Scientist: What surface does the binder cover?

Colleague: A largely helical face of a bacterial PhoU domain-containing protein, where nonpolar side chains lie among charged ones. The binder is a 72-residue minibinder. Every structure and change in binding we discuss is predicted, and none is measured.

Scientist: The target sequence is MYHLLNELFEGVYQGLEMAVCAVRENNQTVAQEVVAMKEEVNRRTQAELERQSHSLAQGDGARLDVLNAEFELTDKLKRIYSLSKRIAKYWL

The starting binder, our first reference, is SFEEAKKLAISAFQILNASDDSVDESFLNAIKSAKSESELKSLFKSVASFLKSKSKLLRPLFKEFMKYLKEQ

Modelled complex:
Amino acid sequence: MYHLLNELFEGVYQGLEMAVCAVRENNQTVAQEVVAMKEEVNRRTQAELERQSHSLAQGDGARLDVLNAEFELTDKLKRIYSLSKRIAKYWL
Amino acid sequence: SFEEAKKLAISAFQILNASDDSVDESFLNAIKSAKSESELKSLFKSVASFLKSKSKLLRPLFKEFMKYLKEQ
């Protein structure tokens, strides 16, 4: 059911772990890989936001509190990737 | 550069700390007080250690949240 959220989380989590690794090990190759994830993370983010928007527009049993929680999670996940990318770019 | 690095470190701390009820004012003050890129780079490695500690909490929290959503 929440396949898109799960895929987004896994991508963001991997990006964060790699950014930490790049700094701790002074590894520019890993830093470059974190930055390269931008397009995939953006695609997963947009897919989830579109799913949320369709659920809101249909309105038939969708709960606003659940949709708001999904949006806040998506926003936090996107922010975590953005942080990971900025850290990796600085280390480059 | 130096200003960009300080803004990044402050932003990193604020974003991840917002998922937690606590704020470490002494760490933010250390960032703002840094006088050189060498000092800031050392603090930035501390930011990475902070991120690692927070990352250990992310997967369990996400799993609990997804379990909650599936039950709604």

What do the binder mutations S19I and L51Q do?

Colleague: Predicted affinity is lower. Binder Ser19 has no steady contact, while Leu51 rests against target Leu16. Glutamine may suit that nonpolar spot poorly, but the mutant has no reliable pose to check.

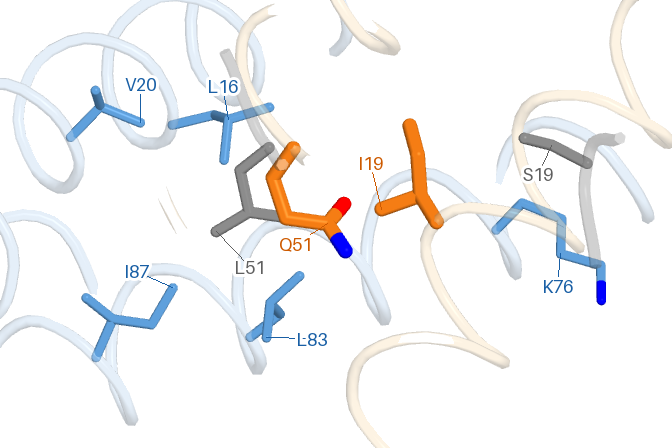
L51Q and S19I near target Leu16, Val20 and Leu83, with old side chains gray, new ones orange and target residues blue. In every panel, a dashed line is a polar contact in that particular model; only those that persist from model to model count as bonds in the text.

Scientist: And A12H with M66L?

Colleague: That design underperforms in silico. In the reference, binder Ala12 meets target Leu83, and Met66 meets target Tyr2 and Leu5. Histidine may be too bulky, or branched leucine may fit poorly; the pose is too uncertain to say.

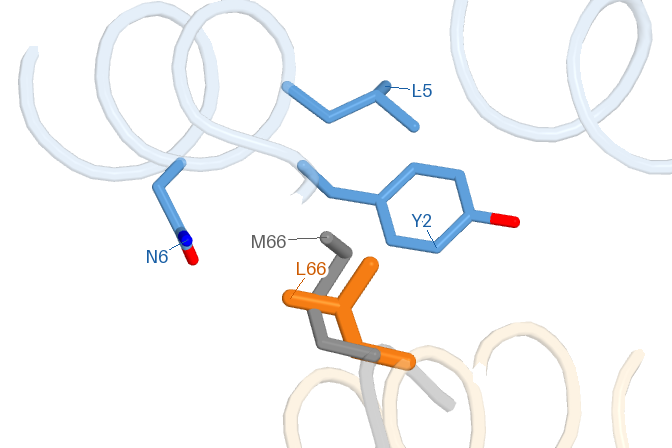
M66L beside target Tyr2, Leu5 and Asn6.

Scientist: What about F44R and F65M?

Colleague: Predicted binding is stronger, so this becomes the reference. Binder Phe44 lies against target Ile87, Tyr90 and Trp91; in a shifted pose, Arg44 keeps Trp91 and reaches Val23, Arg24 and Asn26. Met65, like the phenylalanine it replaces, covers target Ala69 and Leu73. Binder Val47 gains target Val23, and Leu51 gains Ala19 and Ile87, so the benefit may come from reseating the helix.

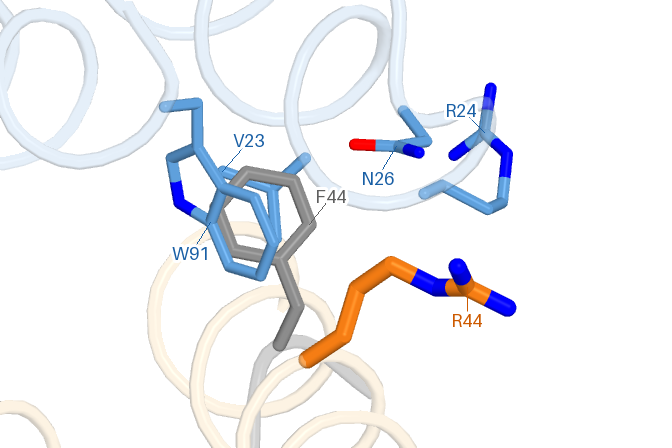
F44R with target Val23, Arg24, Asn26 and Trp91, the old binder laid onto the new pose.

Scientist: How do S55W and M66T fare?

Colleague: Predicted affinity is much lower, and no dependable pose emerges. Binder Ser55 touches target Leu16 and hydrogen-bonds to Glu17, a place tryptophan probably overfills. Threonine may also lack Met66's reach toward target Tyr2 and Leu5.

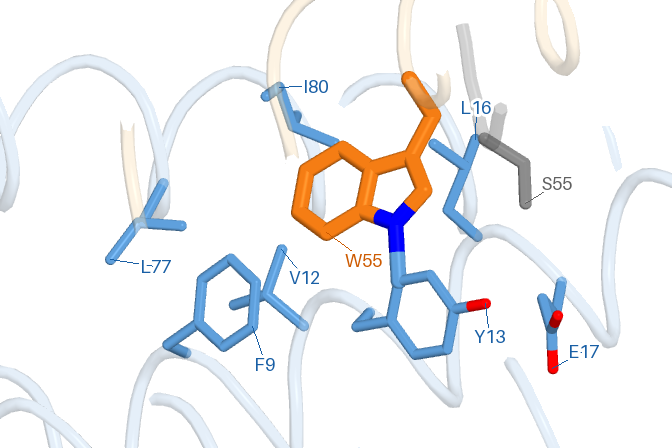
S55W among target Tyr13, Leu16 and Glu17.

Scientist: Suppose we take R59V and F62N.

Colleague: The design is far inferior by the score. Binder Arg59 covers target Phe9 and Tyr13 and forms a salt bridge with Glu10; valine only grazes Tyr13. Binder Phe62 contacts target Leu5, Asn6, Phe9 and Leu73; asparagine keeps just Phe9. Binder Met66 loses its contacts too, and new ones elsewhere apparently fail to compensate.

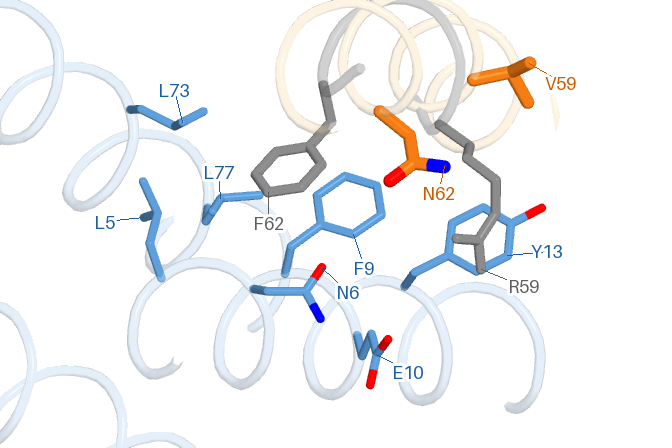
F62N and R59V with target Phe9, Glu10, Tyr13 and Leu73.

Scientist: What comes of Q14E, D24A and F62Y?

Colleague: Together they outperform the reference in silico and are carried forward. Binder Tyr62 keeps the ring against target Leu5, Phe9 and Leu73, and adds hydrogen bonds to Asn6 and the backbone of Leu5 and Asn6. That plausibly helps, though it is not isolated. Binder Ala24 stays on target Leu83 but gives up aspartate's salt bridge with Arg86. Neither residue at binder position 14 makes steady contact.

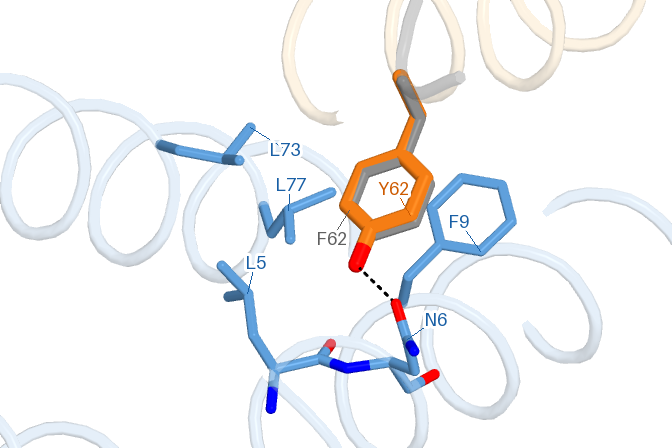
F62Y with target Leu5, Asn6, Phe9 and Leu73.

Scientist: And L16M, D20F and L58Q?

Colleague: Predicted binding is much weaker. Binder Leu58 nestles against target Phe9, Tyr13 and Ile80, whereas Gln58 holds no steady contact. The binder adopts another pose, with Met16 taking over that patch and Phe20 meeting target Phe9 and Leu73. Neither position had steady contacts before, so new contacts alone do not make a better design.

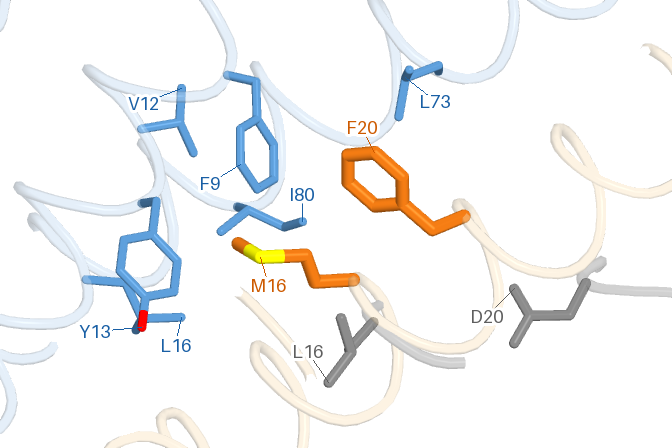
L16M and D20F with target Phe9, Tyr13, Leu73 and Ile80, the old binder laid onto the new pose.

Scientist: How about D20L with Q72N?

Colleague: Predicted affinity is higher, making this the reference. Binder Leu20 reaches target Ile80 and Leu83, nonpolar partners that should suit it better than aspartate. Asn72 only brushes target Arg63 and Val66, losing glutamine's hydrogen bond to Arg63. Elsewhere, binder Lys6 and Ile10 gain target Ala69 and Glu72, while Val47 and Leu51 shed some contacts.

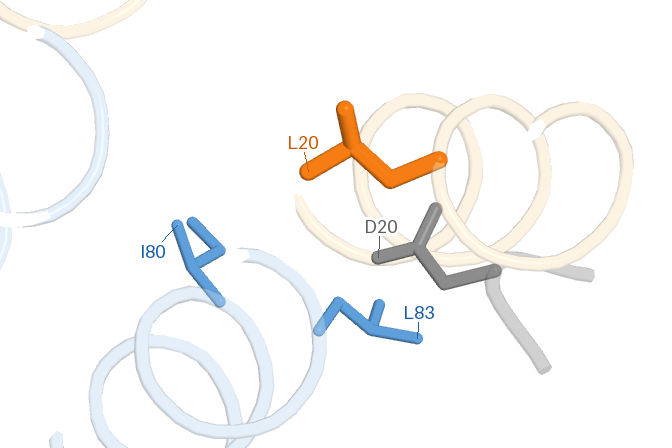
D20L beside target Ile80 and Leu83.

Scientist: What happens with L28M, K52R and L58Q?

Colleague: They underperform badly in silico, and the pose changes. Binder position 28 loses target Tyr90. Arg52 keeps lysine's charge but loses its salt bridge with target Glu17 and its contact with Val20. Binder Gln58 retains only target Tyr13, again suggesting that a polar amide suits this patch poorly.

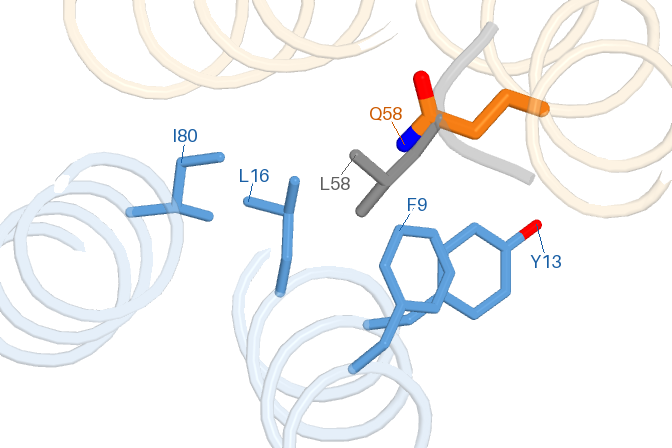
L58Q with target Phe9, Tyr13, Leu16 and Ile80.

Scientist: And F13L with L69A?

Colleague: By the score, that pair is far inferior. Binder Leu13 keeps phenylalanine's contacts with target Lys76 and Ile80 but trades Leu73 for Leu77. Binder Ala69 keeps target Tyr2 and loses Glu70. Binder Tyr62 and Met65 also lose contacts, so the smaller side chains may loosen this region.

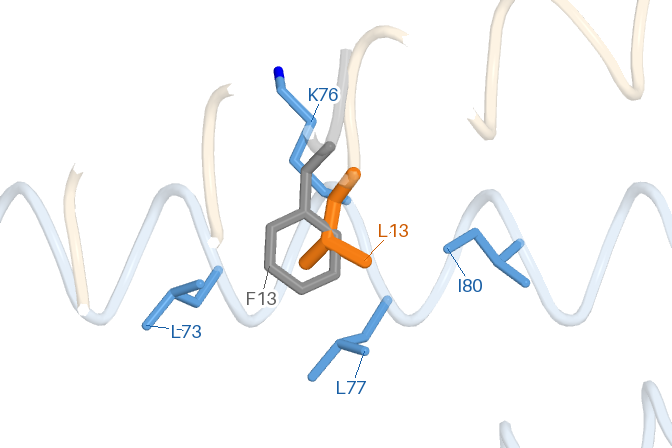
F13L with target Leu73, Lys76, Leu77 and Ile80.

Scientist: What do L20V and Y62I give?

Colleague: Much lower predicted affinity. Binder Val20 keeps target Leu83 but swaps Ile80 for Ile87. Binder Ile62 still touches target Phe9 and Leu73, but loses Leu5, Leu77 and all of tyrosine's hydrogen bonds. A new salt bridge from binder Lys63 to target Glu10 does not rescue it. Being nonpolar seems insufficient at position 62.

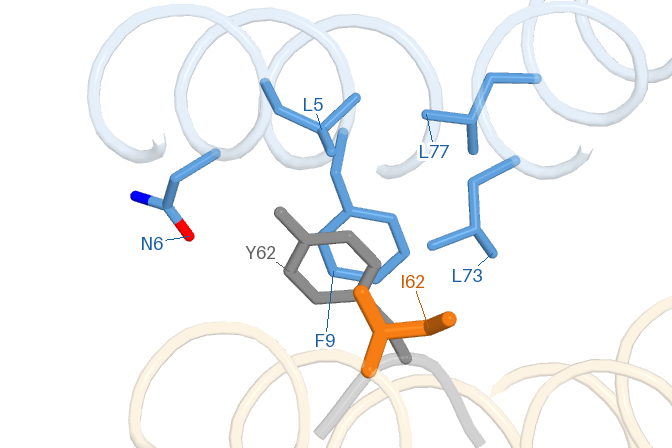
Y62I with target Leu5, Asn6, Phe9, Leu73 and Leu77.

Scientist: And N17L with L20I?

Colleague: Predicted binding is about the same, and the reference stays. Binder Asn17 touches target Arg79 and hydrogen-bonds to the backbone of Lys76 and Ile80; leucine instead leans on all three. Binder Ile20 keeps target Leu83 but loses Ile80, and Asp21 loses its salt bridge with target Arg79. Gains and losses may cancel.

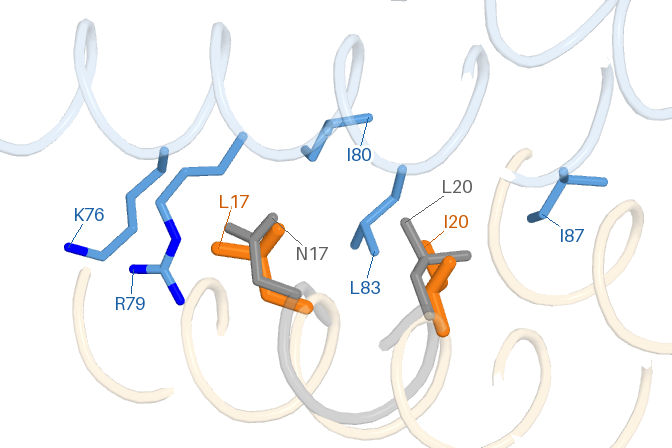
N17L and L20I with target Lys76, Arg79, Ile80 and Leu83.

Scientist: How do L58Y and L69K compare?

Colleague: They underperform by a wide margin in silico, with no trustworthy pose. Tyrosine may crowd binder Leu58's place among target Phe9, Tyr13 and Ile80. Lysine could in principle pair with target Glu70, but may replace binder Leu69 poorly against target Tyr2.

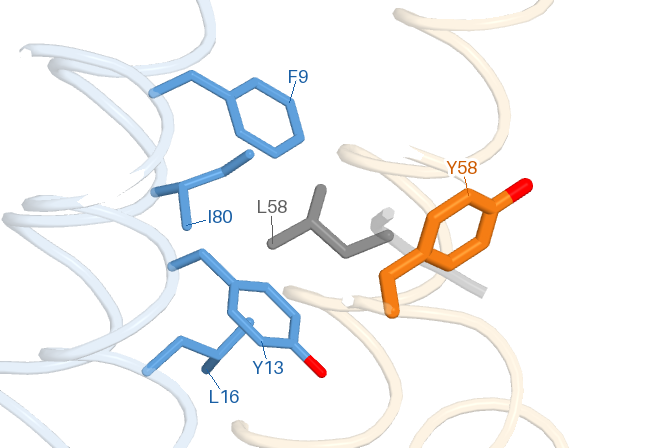
L58Y with target Phe9, Tyr13, Leu16 and Ile80.

Scientist: What about K52N and L58F?

Colleague: Predicted binding is far weaker. Binder Asn52, short and neutral, loses target Glu17 and Val20. Binder Phe58 keeps target Phe9 and Tyr13 but misses Ile80. The pose shifts, costing binder Ile10 and Asn17 contacts. Leucine's shape may matter at 58, although every replacement comes with other mutations.

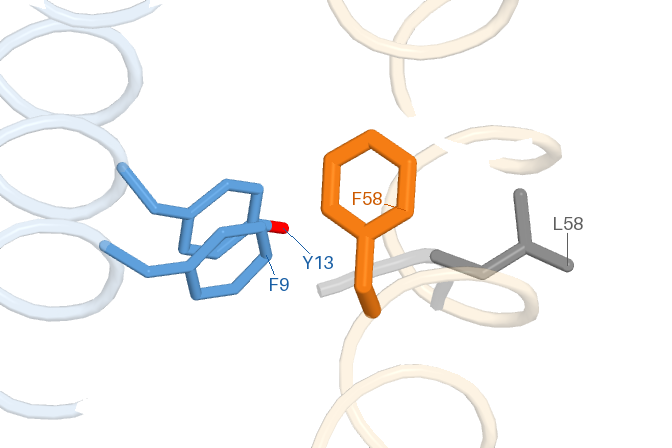
L58F with target Phe9 and Tyr13, the old binder laid onto the new pose.

Scientist: And N17I with D21S?

Colleague: This design is superior by the score and becomes the reference. Binder Ile17 trades backbone hydrogen bonds for packing against target Lys76, Arg79 and Ile80. Binder Ser21 keeps target Leu83 but drops the salt bridges with Arg79 and Arg86, while binder Glu14 picks up Arg79. Leucine at 17 touches the same residues, so that packing alone does not explain the gain.

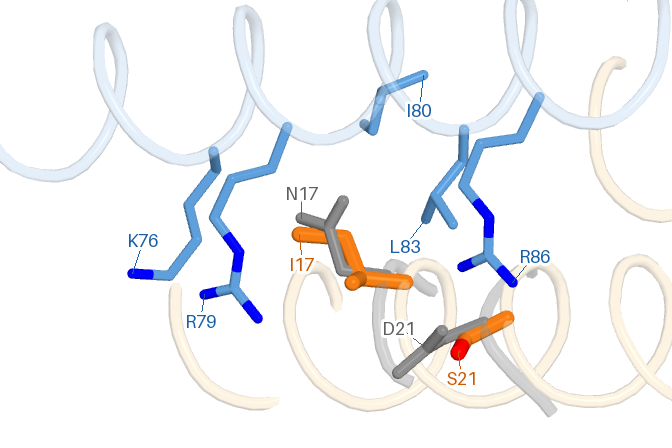
N17I and D21S with target Lys76, Arg79, Ile80, Leu83 and Arg86.

Scientist: What follows from L28K and V47T?

Colleague: Predicted affinity is sharply lower. In a different pose, binder position 28 leaves target Tyr90 and position 47 leaves Val23. Adding a charge and a hydroxyl probably disfavors these nonpolar contacts.

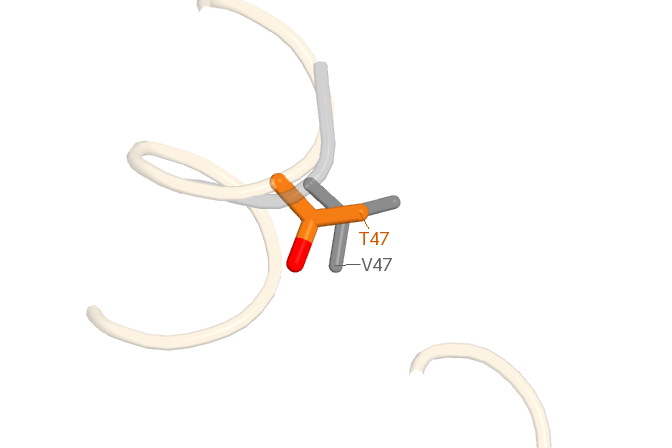
Close-up of V47T, the old binder laid onto the new pose.

Scientist: And I10L with L28K?

Colleague: That pair underperforms heavily in silico. The pose changes, with binder position 10 losing target Glu72 and position 28 again losing Tyr90. Lysine at 28 is a plausible culprit in both designs, but never appears alone.

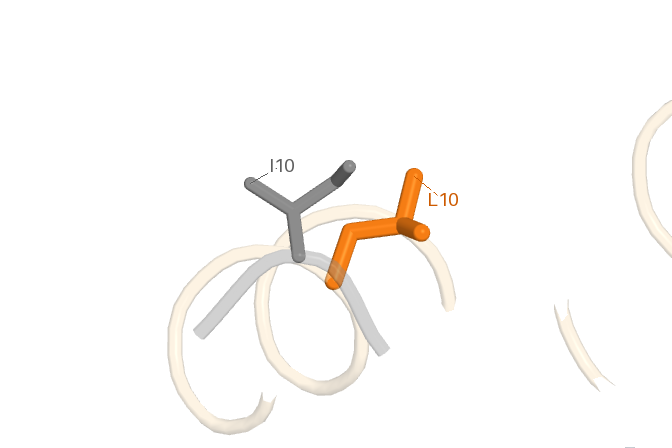
Close-up of I10L, the old binder laid onto the new pose.

Scientist: Which design is best overall?

Colleague: The one carrying Q14E, N17I, D20L, D21S, D24A, F44R, F62Y, F65M and Q72N. Its predicted binding is far stronger than the starting binder's, and its modelled interface is confident.

Its sequence is SFEEAKKLAISAFEILIASLSSVAESFLNAIKSAKSESELKSLRKSVASFLKSKSKLLRPLYKEMMKYLKEN

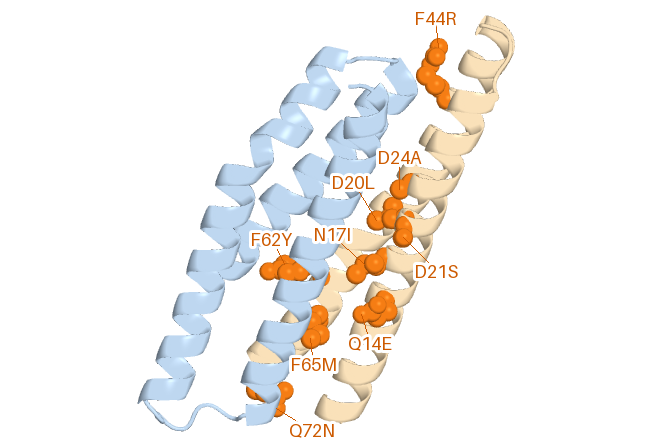
The final complex, with the target pale blue, the binder pale orange and side chains that differ from the start as orange spheres.

Scientist: So what does this target want from a binder?

Colleague: The predictions favor nonpolar packing by both binder helices, edged with polar contacts, though grouped mutations leave individual credit uncertain. On the second helix, they favor leucine at 58 against target Phe9, Tyr13 and Ile80, and a hydrogen-bonding aromatic at 62 by target Leu5 and Asn6. Binder Lys52 and Arg59 pair with target Glu17 and Glu10, with small Ser55 between them. Binder Arg44 and Val47 cover target Val23, and Met66 and Leu69 cover Tyr2.

On the first helix, they favor Phe13, Ile17 and Leu20 around target Ile80, an acid at 14 for target Lys76 and Arg79, small residues at 21 and 24, and Leu28 on target Tyr90. They disfavor designs that put bulky rings at binder position 55 or 58, remove the ring at 62, or make 28, 47, 51 or 58 polar.